The target is a polymerase beta nucleotidyltransferase domain-containing protein from Desulfobacteraceae: MPLTFGFHMDSTLNDLKQYLLRDHNTCFALIFGSHASGHARHNSDLDLALWFRDPPQGLALLDMINTLSNISQKEVDLVALNSASAFLRHQIIKEGIRFLIKDSVSYRQFREKTMIDYDIYKHLTGLHSND

The starting binder is an antibody Fv: VH: QVQLVQSGAEVKKPGASVKVSCKVSGYTSIGYSLHWVRQAPGKGLEWMGGFDADIGELIYAQKFQGRVTMTEDTSTDTAYMELSSLRSEDTAVYYCATSVQRAGSESLLDPWGRGTLVTVSS VL: QSALTQPPSASGSPGQSVTISCTGTSSDIGGDSDVSWYQQHPGKAPKLMIYEDSKRASGVPDRFSGSKSGNTASLTVSGLQAEDEADYYCSSWDDKDRITVFGTGTKVTVL

Predicted complex (target, then binder):
Amino acid sequence: MPLTFGFHMDSTLNDLKQYLLRDHNTCFALIFGSHASGHARHNSDLDLALWFRDPPQGLALLDMINTLSNISQKEVDLVALNSASAFLRHQIIKEGIRFLIKDSVSYRQFREKTMIDYDIYKHLTGLHSND
Amino acid sequence: QVQLVQSGAEVKKPGASVKVSCKVSGYTSIGYSLHWVRQAPGKGLEWMGGFDADIGELIYAQKFQGRVTMTEDTSTDTAYMELSSLRSEDTAVYYCATSVQRAGSESLLDPWGRGTLVTVSS
Amino acid sequence: QSALTQPPSASGSPGQSVTISCTGTSSDIGGDSDVSWYQQHPGKAPKLMIYEDSKRASGVPDRFSGSKSGNTASLTVSGLQAEDEADYYCSSWDDKDRITVFGTGTKVTVL
């Protein structure tokens, strides 16, 4: 059964959303990769990108990945958007979907900053893209 | 391609209820949600409610709170909007529309159903 | 309950440009919420034309352009053609009430 946000959500993805709603450190969350494009298989990794108030590092990051993986019953690949490259942030915005937006102002600022940073990245690296 | 097929036109008397259906087909992404918008003859578009996937809540526009119920049947991929205590001013075309949850956008309704005319007359 | 304010009508001759304003508040457009624009021909469902303030939806010609500044968004239709005669609605997200709001609508007439 295909997943929908707000219509036909997988019960484990709904559990994940409820967990993140209660987690004060999470400002917003995006899904990208195969689950965002509709090409996910049963055993596909869940590509999850989060913006944190205070980004976890080291063991705290591993603990979070394990927690999210247990809740979703999937192998979670977690991107902390706070420190992600301009290229990766741009790709996630271009191809990803909104999973949870608790702070709309932070999310709009993130989108605006990402476009600025990506334009700089393209200029410095000599890449030309109509993305 | 996502397609939204709505139930046929209905004629109701004041005080009755109407339940409009919207069957979703061609869905291949987890990035869709579904909203209801109505339009009285010669009038503008009026958002009635929908599931706000950004916060995981079903939200009804305040004007319709207490009279509207939005539900789904996952076995048939069909959404329903039920409006009770109908009045003549509820005569309108009722649309379902999907909200694409693309990371780069907000407040985006595409595609739309063709609409269901509900006429409320004595 | 607030709606985004649009002029009730606008008109132009073929080949001219028309610009439709859409004015909101600090809780929607003024809070930098994305603006979408919809075109509606008589008897038809609305069709998405512009999203994210200025991006054209698939199949929408280059003569449609959108912009946003402060509390106001604008849709410009350049090179006006007979098929552009329709009703146009803006839409945005209202952060205060956490709802989708539509503009009051603008009827564009091609003279």

The site centres on the target's Ile97 to Ile101 strand, flanked by a loop carrying Phe5 and Phe7 and by helices bearing Lys17, Arg108 and Arg111. Binder residues are marked VH or VL and numbered sequentially along each chain; unmarked residues are the target's. Nothing here is measured: all structures and effects on binding are computed.

What happens with VH A103D and VH E106Y? In CDR-H3, VH Ala103 rests against Leu30, Ile93, Gly96 and Ile97, while VH Glu106 forms salt bridges with Arg108 and Arg111.

Prediction: The pair is expected to weaken binding greatly, and the starting design stays. The mutant cannot be placed reliably on the target, but a charge probably suits the alanine's nonpolar surroundings poorly.

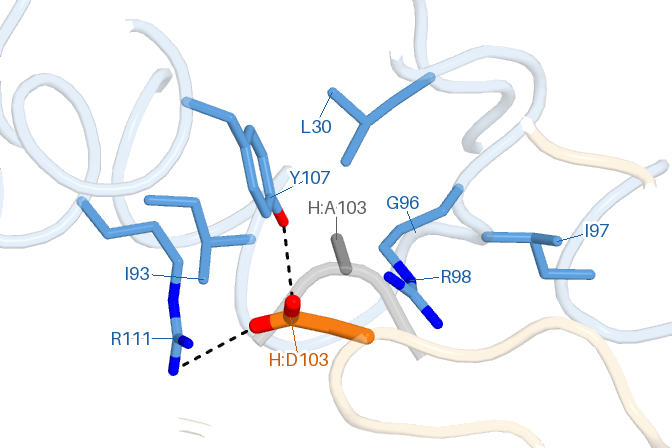
VH A103D is shown near Leu30, Ile93 and Ile97, with the old side chain gray, the new one orange and target residues blue. Each close-up shows one of several predicted models, with close polar atoms joined by dashes; the text goes by what most predictions agree on, which may be fewer bonds.

How do VH A53S and VH D54N fare in CDR-H2? The VH Ala53 backbone hydrogen-bonds to Lys17, and VH Asp54 has a salt bridge with Arg98 and a backbone hydrogen bond with Ile101.

Prediction: They are predicted to be damaging. VH Asn54 keeps the backbone bond but loses the salt bridge, and VH Ser53 lacks the bond to Lys17. Either loss could matter, as could two lost links to Arg108.

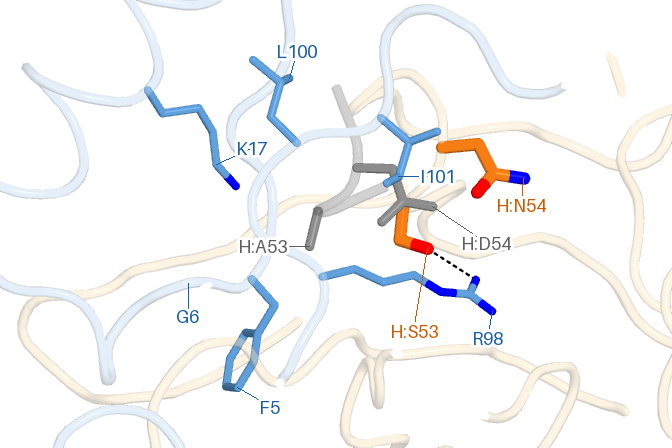
VH A53S and VH D54N appear with Lys17, Arg98 and Ile101.

What if VH E106Y comes with VH S29F? VH Ser29, in CDR-H1, only grazes Ala36 and Gly38, and VH Glu106 pairs with Arg108 and Arg111.

Prediction: This mutant is predicted to strengthen binding and becomes the best design so far. VH Phe29 lies against Asp10, Leu13, His35 and Lys74, and VH Tyr106 against Arg98. The added packing may outweigh the lost salt bridges, and the result points to VH A103D as the earlier problem.

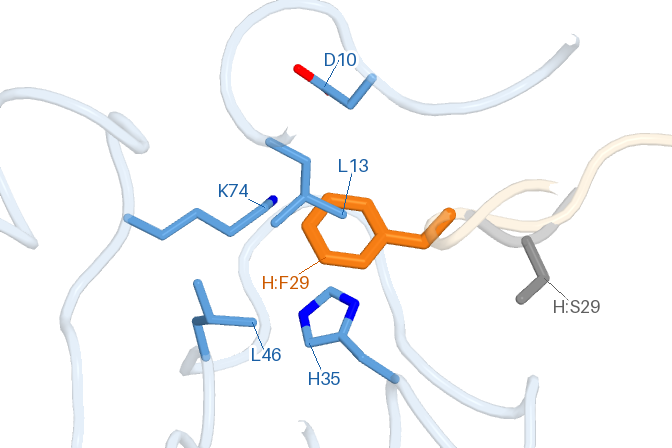
VH S29F is drawn near Leu13 and His35, with the old binder laid onto the new pose.

What do VH Y106L and VH S107N do? VH Tyr106 leans on Arg98, while VH Ser107 has no lasting contact.

Prediction: Modelled binding weakens. VH Leu106 reaches both Arg98 and Arg111, and VH Asn107 remains unengaged. An aromatic ring may suit the arginine better, though the second replacement could also contribute.

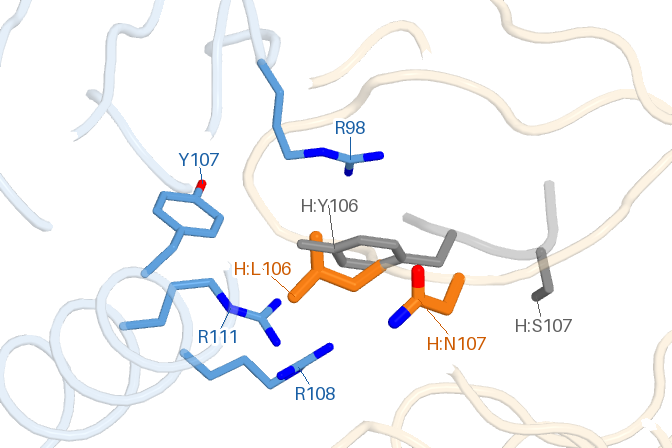
VH Y106L and VH S107N are shown with Arg98 and Arg111.

How does the design respond to VH G31N and VH G56D? VH Gly31 brushes His8 and Met9, and VH Gly56 just reaches Phe5.

Prediction: The pair is predicted to be advantageous and is carried forward. VH Asn31 hydrogen-bonds to Lys17 and the Arg98 backbone, while VH Asp56 meets Lys17 and Leu21 and hydrogen-bonds to Gln18. These side chains probably help by reaching polar partners that glycine cannot.

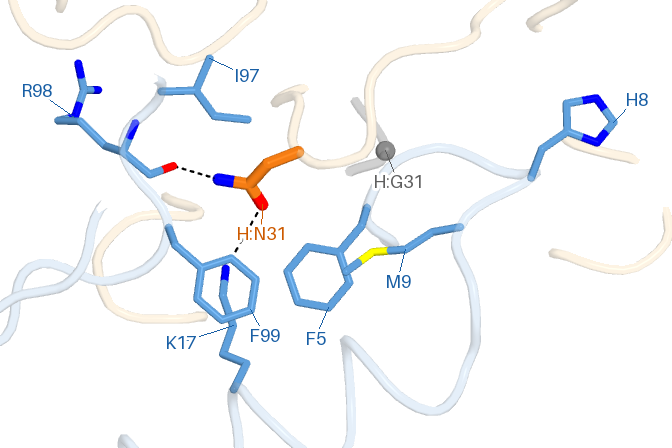
VH G31N appears with Lys17, Arg98 and Phe99.

What follows from VH Y32M with VH A103P? VH Tyr32 covers Phe5, Gly6 and Phe7. VH Ala103 touches Ile93 and hydrogen-bonds through its backbone to Tyr107.

Prediction: The replacements are predicted to be severely damaging. No dependable binding position emerges, so contacts cannot explain this. Proline may distort CDR-H3, and methionine removes a ring from an aromatic patch.

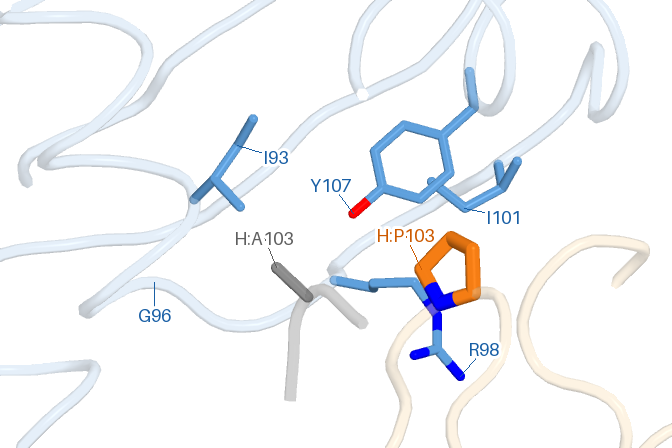
VH A103P is laid onto the earlier design's pose, near Ile93, Gly96 and Tyr107.

What about VH L34N with VH D54F? VH Leu34 has no regular target partner, whereas VH Asp54 holds Arg98 and Ile101.

Prediction: Much weaker binding is expected, and the complex's geometry is uncertain. Phenylalanine cannot form the salt bridge, and asparagine may disturb the antibody's own packing.

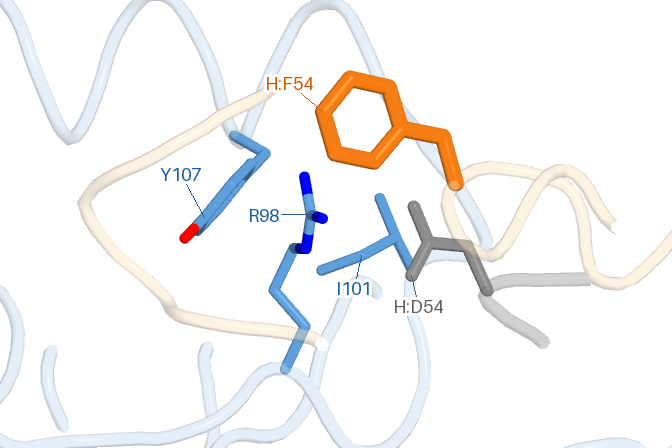
VH D54F is shown with Arg98, Ile101 and Tyr107.

How does VH D54E perform alongside VH Y27H? VH Asp54 pairs with Arg98 and the Ile101 backbone, and VH Tyr27 skims His8.

Prediction: This pair is predicted to weaken binding sharply. VH Glu54 retains the salt bridge but loses the backbone bond, and VH His27 makes no consistent contact. Hydrogen bonds to Lys17 and Gln18 also go, suggesting that the longer acid shifts the loops.

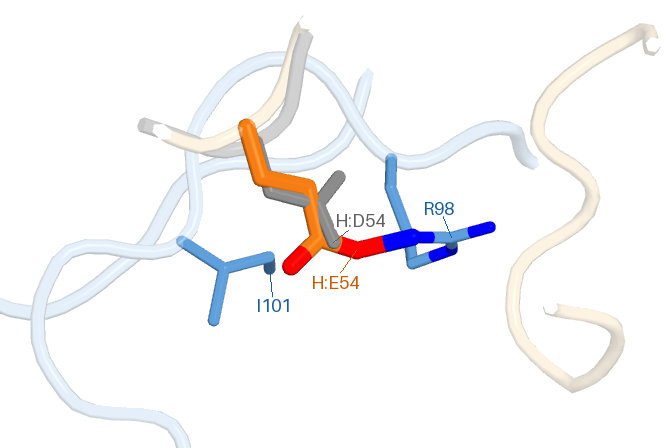
VH D54E is drawn beside Arg98 and Ile101.

What is the effect of VH D54N with VH Q101N? Both old residues engage Arg98, VH Asp54 by charge and VH Gln101 by packing and a backbone hydrogen bond.

Prediction: The computed effect is highly damaging. Both asparagines keep the backbone bonds, but the salt bridge becomes a hydrogen bond, and VH Asp56 leaves Leu21. The missing charge is a plausible cause.

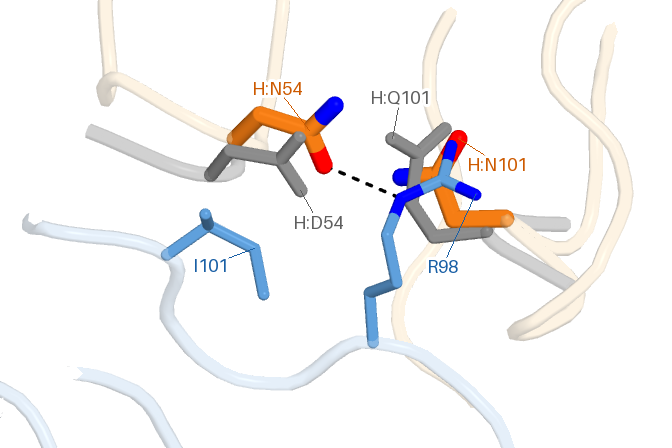
VH D54N and VH Q101N appear with Arg98 and Ile101.

Where do VH Y32F and VH L58R lead? VH Tyr32 lies along Phe5, Gly6 and Phe7, and VH Leu58 has no persistent contact.

Prediction: They are predicted to weaken binding. The antibody sits differently, with neither new residue steadily engaged. The lost hydroxyl or added charge may be responsible; the contacts do not say which.

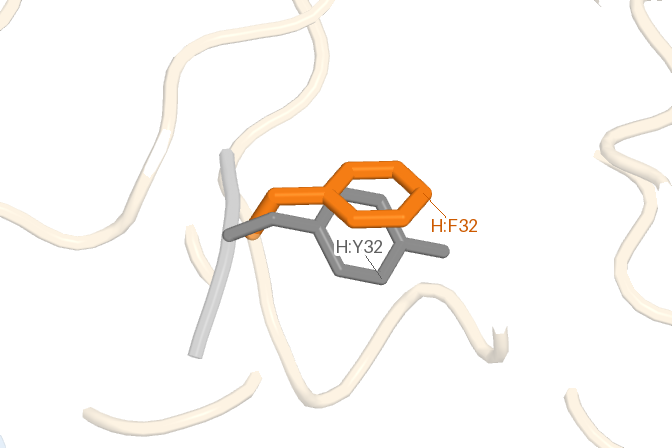
VH Y32F is shown with the old binder laid onto the new pose and no target residue close enough to draw.

What do VH Q101W and VH Y106W bring? VH Gln101 bonds to the Arg98 backbone, and VH Tyr106 now touches Arg98 and Tyr107.

Prediction: A large loss of binding is predicted. The binder repositions, with VH Trp101 meeting Ile97 without the backbone bond and VH Trp106 finding no stable partner. The rings may be too bulky for the original fit.

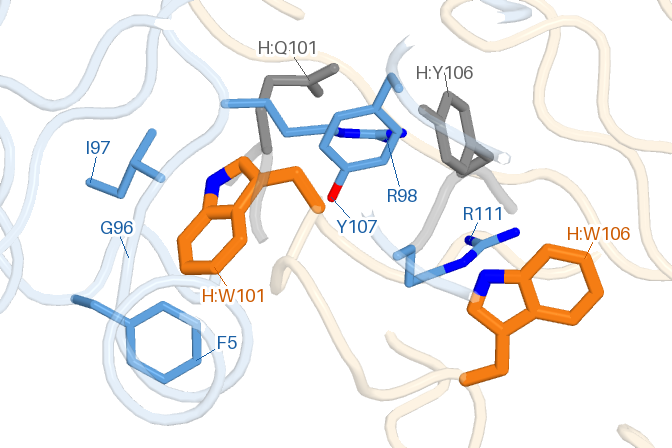
VH Q101W and VH Y106W are drawn with Ile97, Arg98 and Tyr107.

How does VH D54N behave with VH S105G? VH Asp54 forms its salt bridge with Arg98, to which the VH Ser105 backbone also hydrogen-bonds.

Prediction: The combination is predicted to be very damaging. VH Gly105 keeps its bond, but VH Asn54 holds only Ile101. Lost charge again seems important, perhaps compounded by a more flexible CDR-H3.

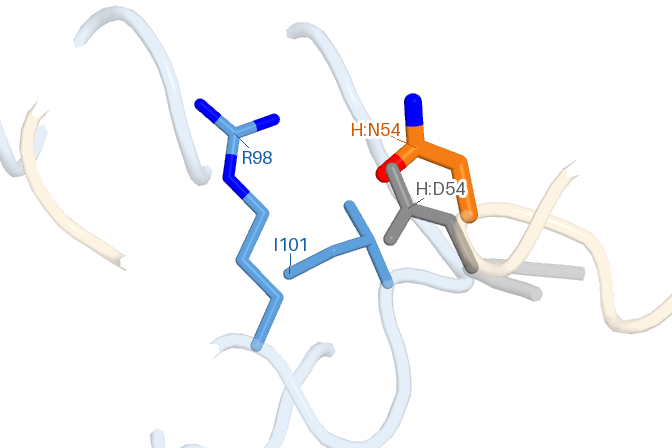
VH D54N is shown beside Arg98 and Ile101.

What changes with VH F29W and VH I55F? In the best design so far, VH Phe29 only brushes Gly6, Ala36 and Ser37, and VH Ile55 grazes Leu21 and Ile101.

Prediction: Binding is expected to weaken. VH Trp29 meets Leu13, Ile31 and His35 and hydrogen-bonds to the His35 backbone, while VH Phe55 stays peripheral. VH Ile30 loses Leu13, so the tryptophan may gain contacts at its neighbour's expense.

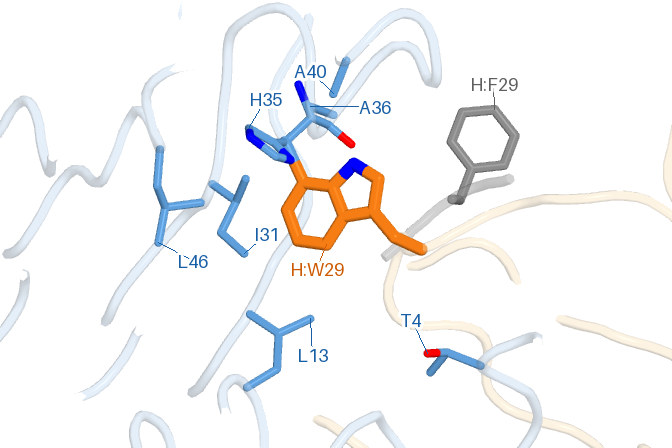
VH F29W appears near Leu13, Ile31 and His35, with the old binder laid onto the new pose.

How do VH I55M and VL R98G compare? VH Ile55 lightly touches Leu21 and Ile101, and VL Arg98, in CDR-L3, has no lasting target contact.

Prediction: These replacements are predicted to be damaging. VH Met55 remains marginal and VL Gly98 unengaged, so the contacts leave the result unexplained.

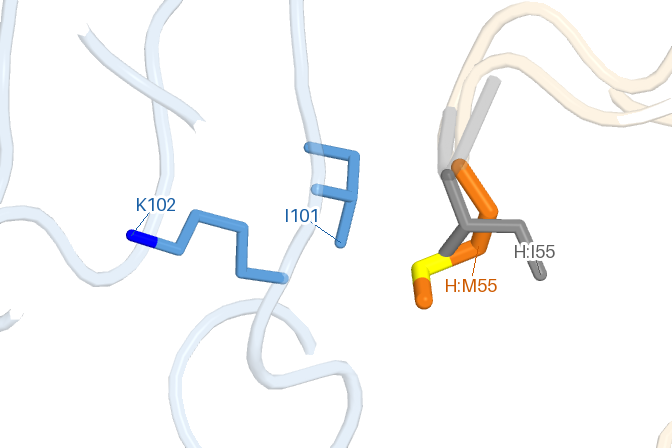
VH I55M is drawn with Ile101 and Lys102.

What comes of VH G104E with VL G31E? VH Gly104 skims Arg98 and Arg111, and VL Gly31, in CDR-L1, just reaches Arg108.

Prediction: The pair is predicted to strengthen binding and is kept. VH Glu104 rests against Ile93, while VL Glu31 has no steady partner. Arg108 gains contact with VL Asp32 but loses its salt bridge with VL Asp95. Extra negative charge may suit this arginine-rich surface, although neither glutamate forms a salt bridge.

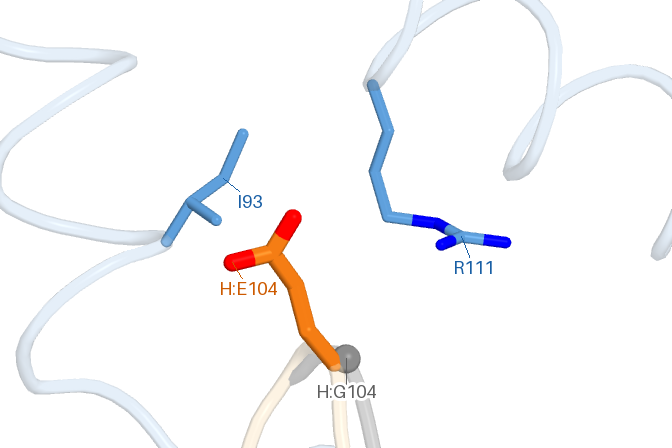
VH G104E is shown with Ile93 and Arg111.

The best design overall carries VH S29F, G31N, G56D, G104E and E106Y plus VL G31E, and is predicted to bind far better than the start: VH: QVQLVQSGAEVKKPGASVKVSCKVSGYTFINYSLHWVRQAPGKGLEWMGGFDADIDELIYAQKFQGRVTMTEDTSTDTAYMELSSLRSEDTAVYYCATSVQRAESYSLLDPWGRGTLVTVSS VL: QSALTQPPSASGSPGQSVTISCTGTSSDIGEDSDVSWYQQHPGKAPKLMIYEDSKRASGVPDRFSGSKSGNTASLTVSGLQAEDEADYYCSSWDDKDRITVFGTGTKVTVL

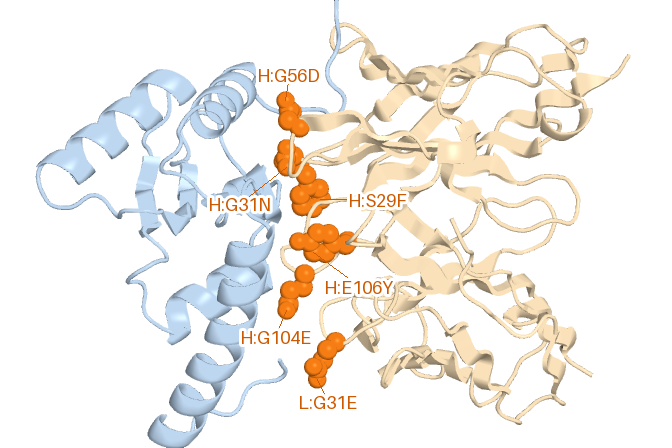
The whole complex shows the target in pale blue, the binder in pale orange and side chains that differ from the start as orange spheres.

What does this target want from a binder? The predictions favor one built around Arg98, with a short acid at VH 54, backbone hydrogen bonds from VH 101, 102 and 105, and tyrosine at VH 106. Around that core, they favor small polar side chains at VH 31 and 56 facing Lys17 and Gln18, alanine at VH 103 beside Ile93, and perhaps acids at VH 104 and VL 31. Nonpolar packing comes from VH Phe29 and VH Ile30, with VH Val24 and VH Phe51 against Phe7 and Phe5.

They disfavor replacing VH Asp54 or VH Tyr32, even conservatively, placing aspartate or proline at VH 103, and adding tryptophan at VH 29, 101 or 106. Because every mutant changes two positions, each single-residue preference remains an inference.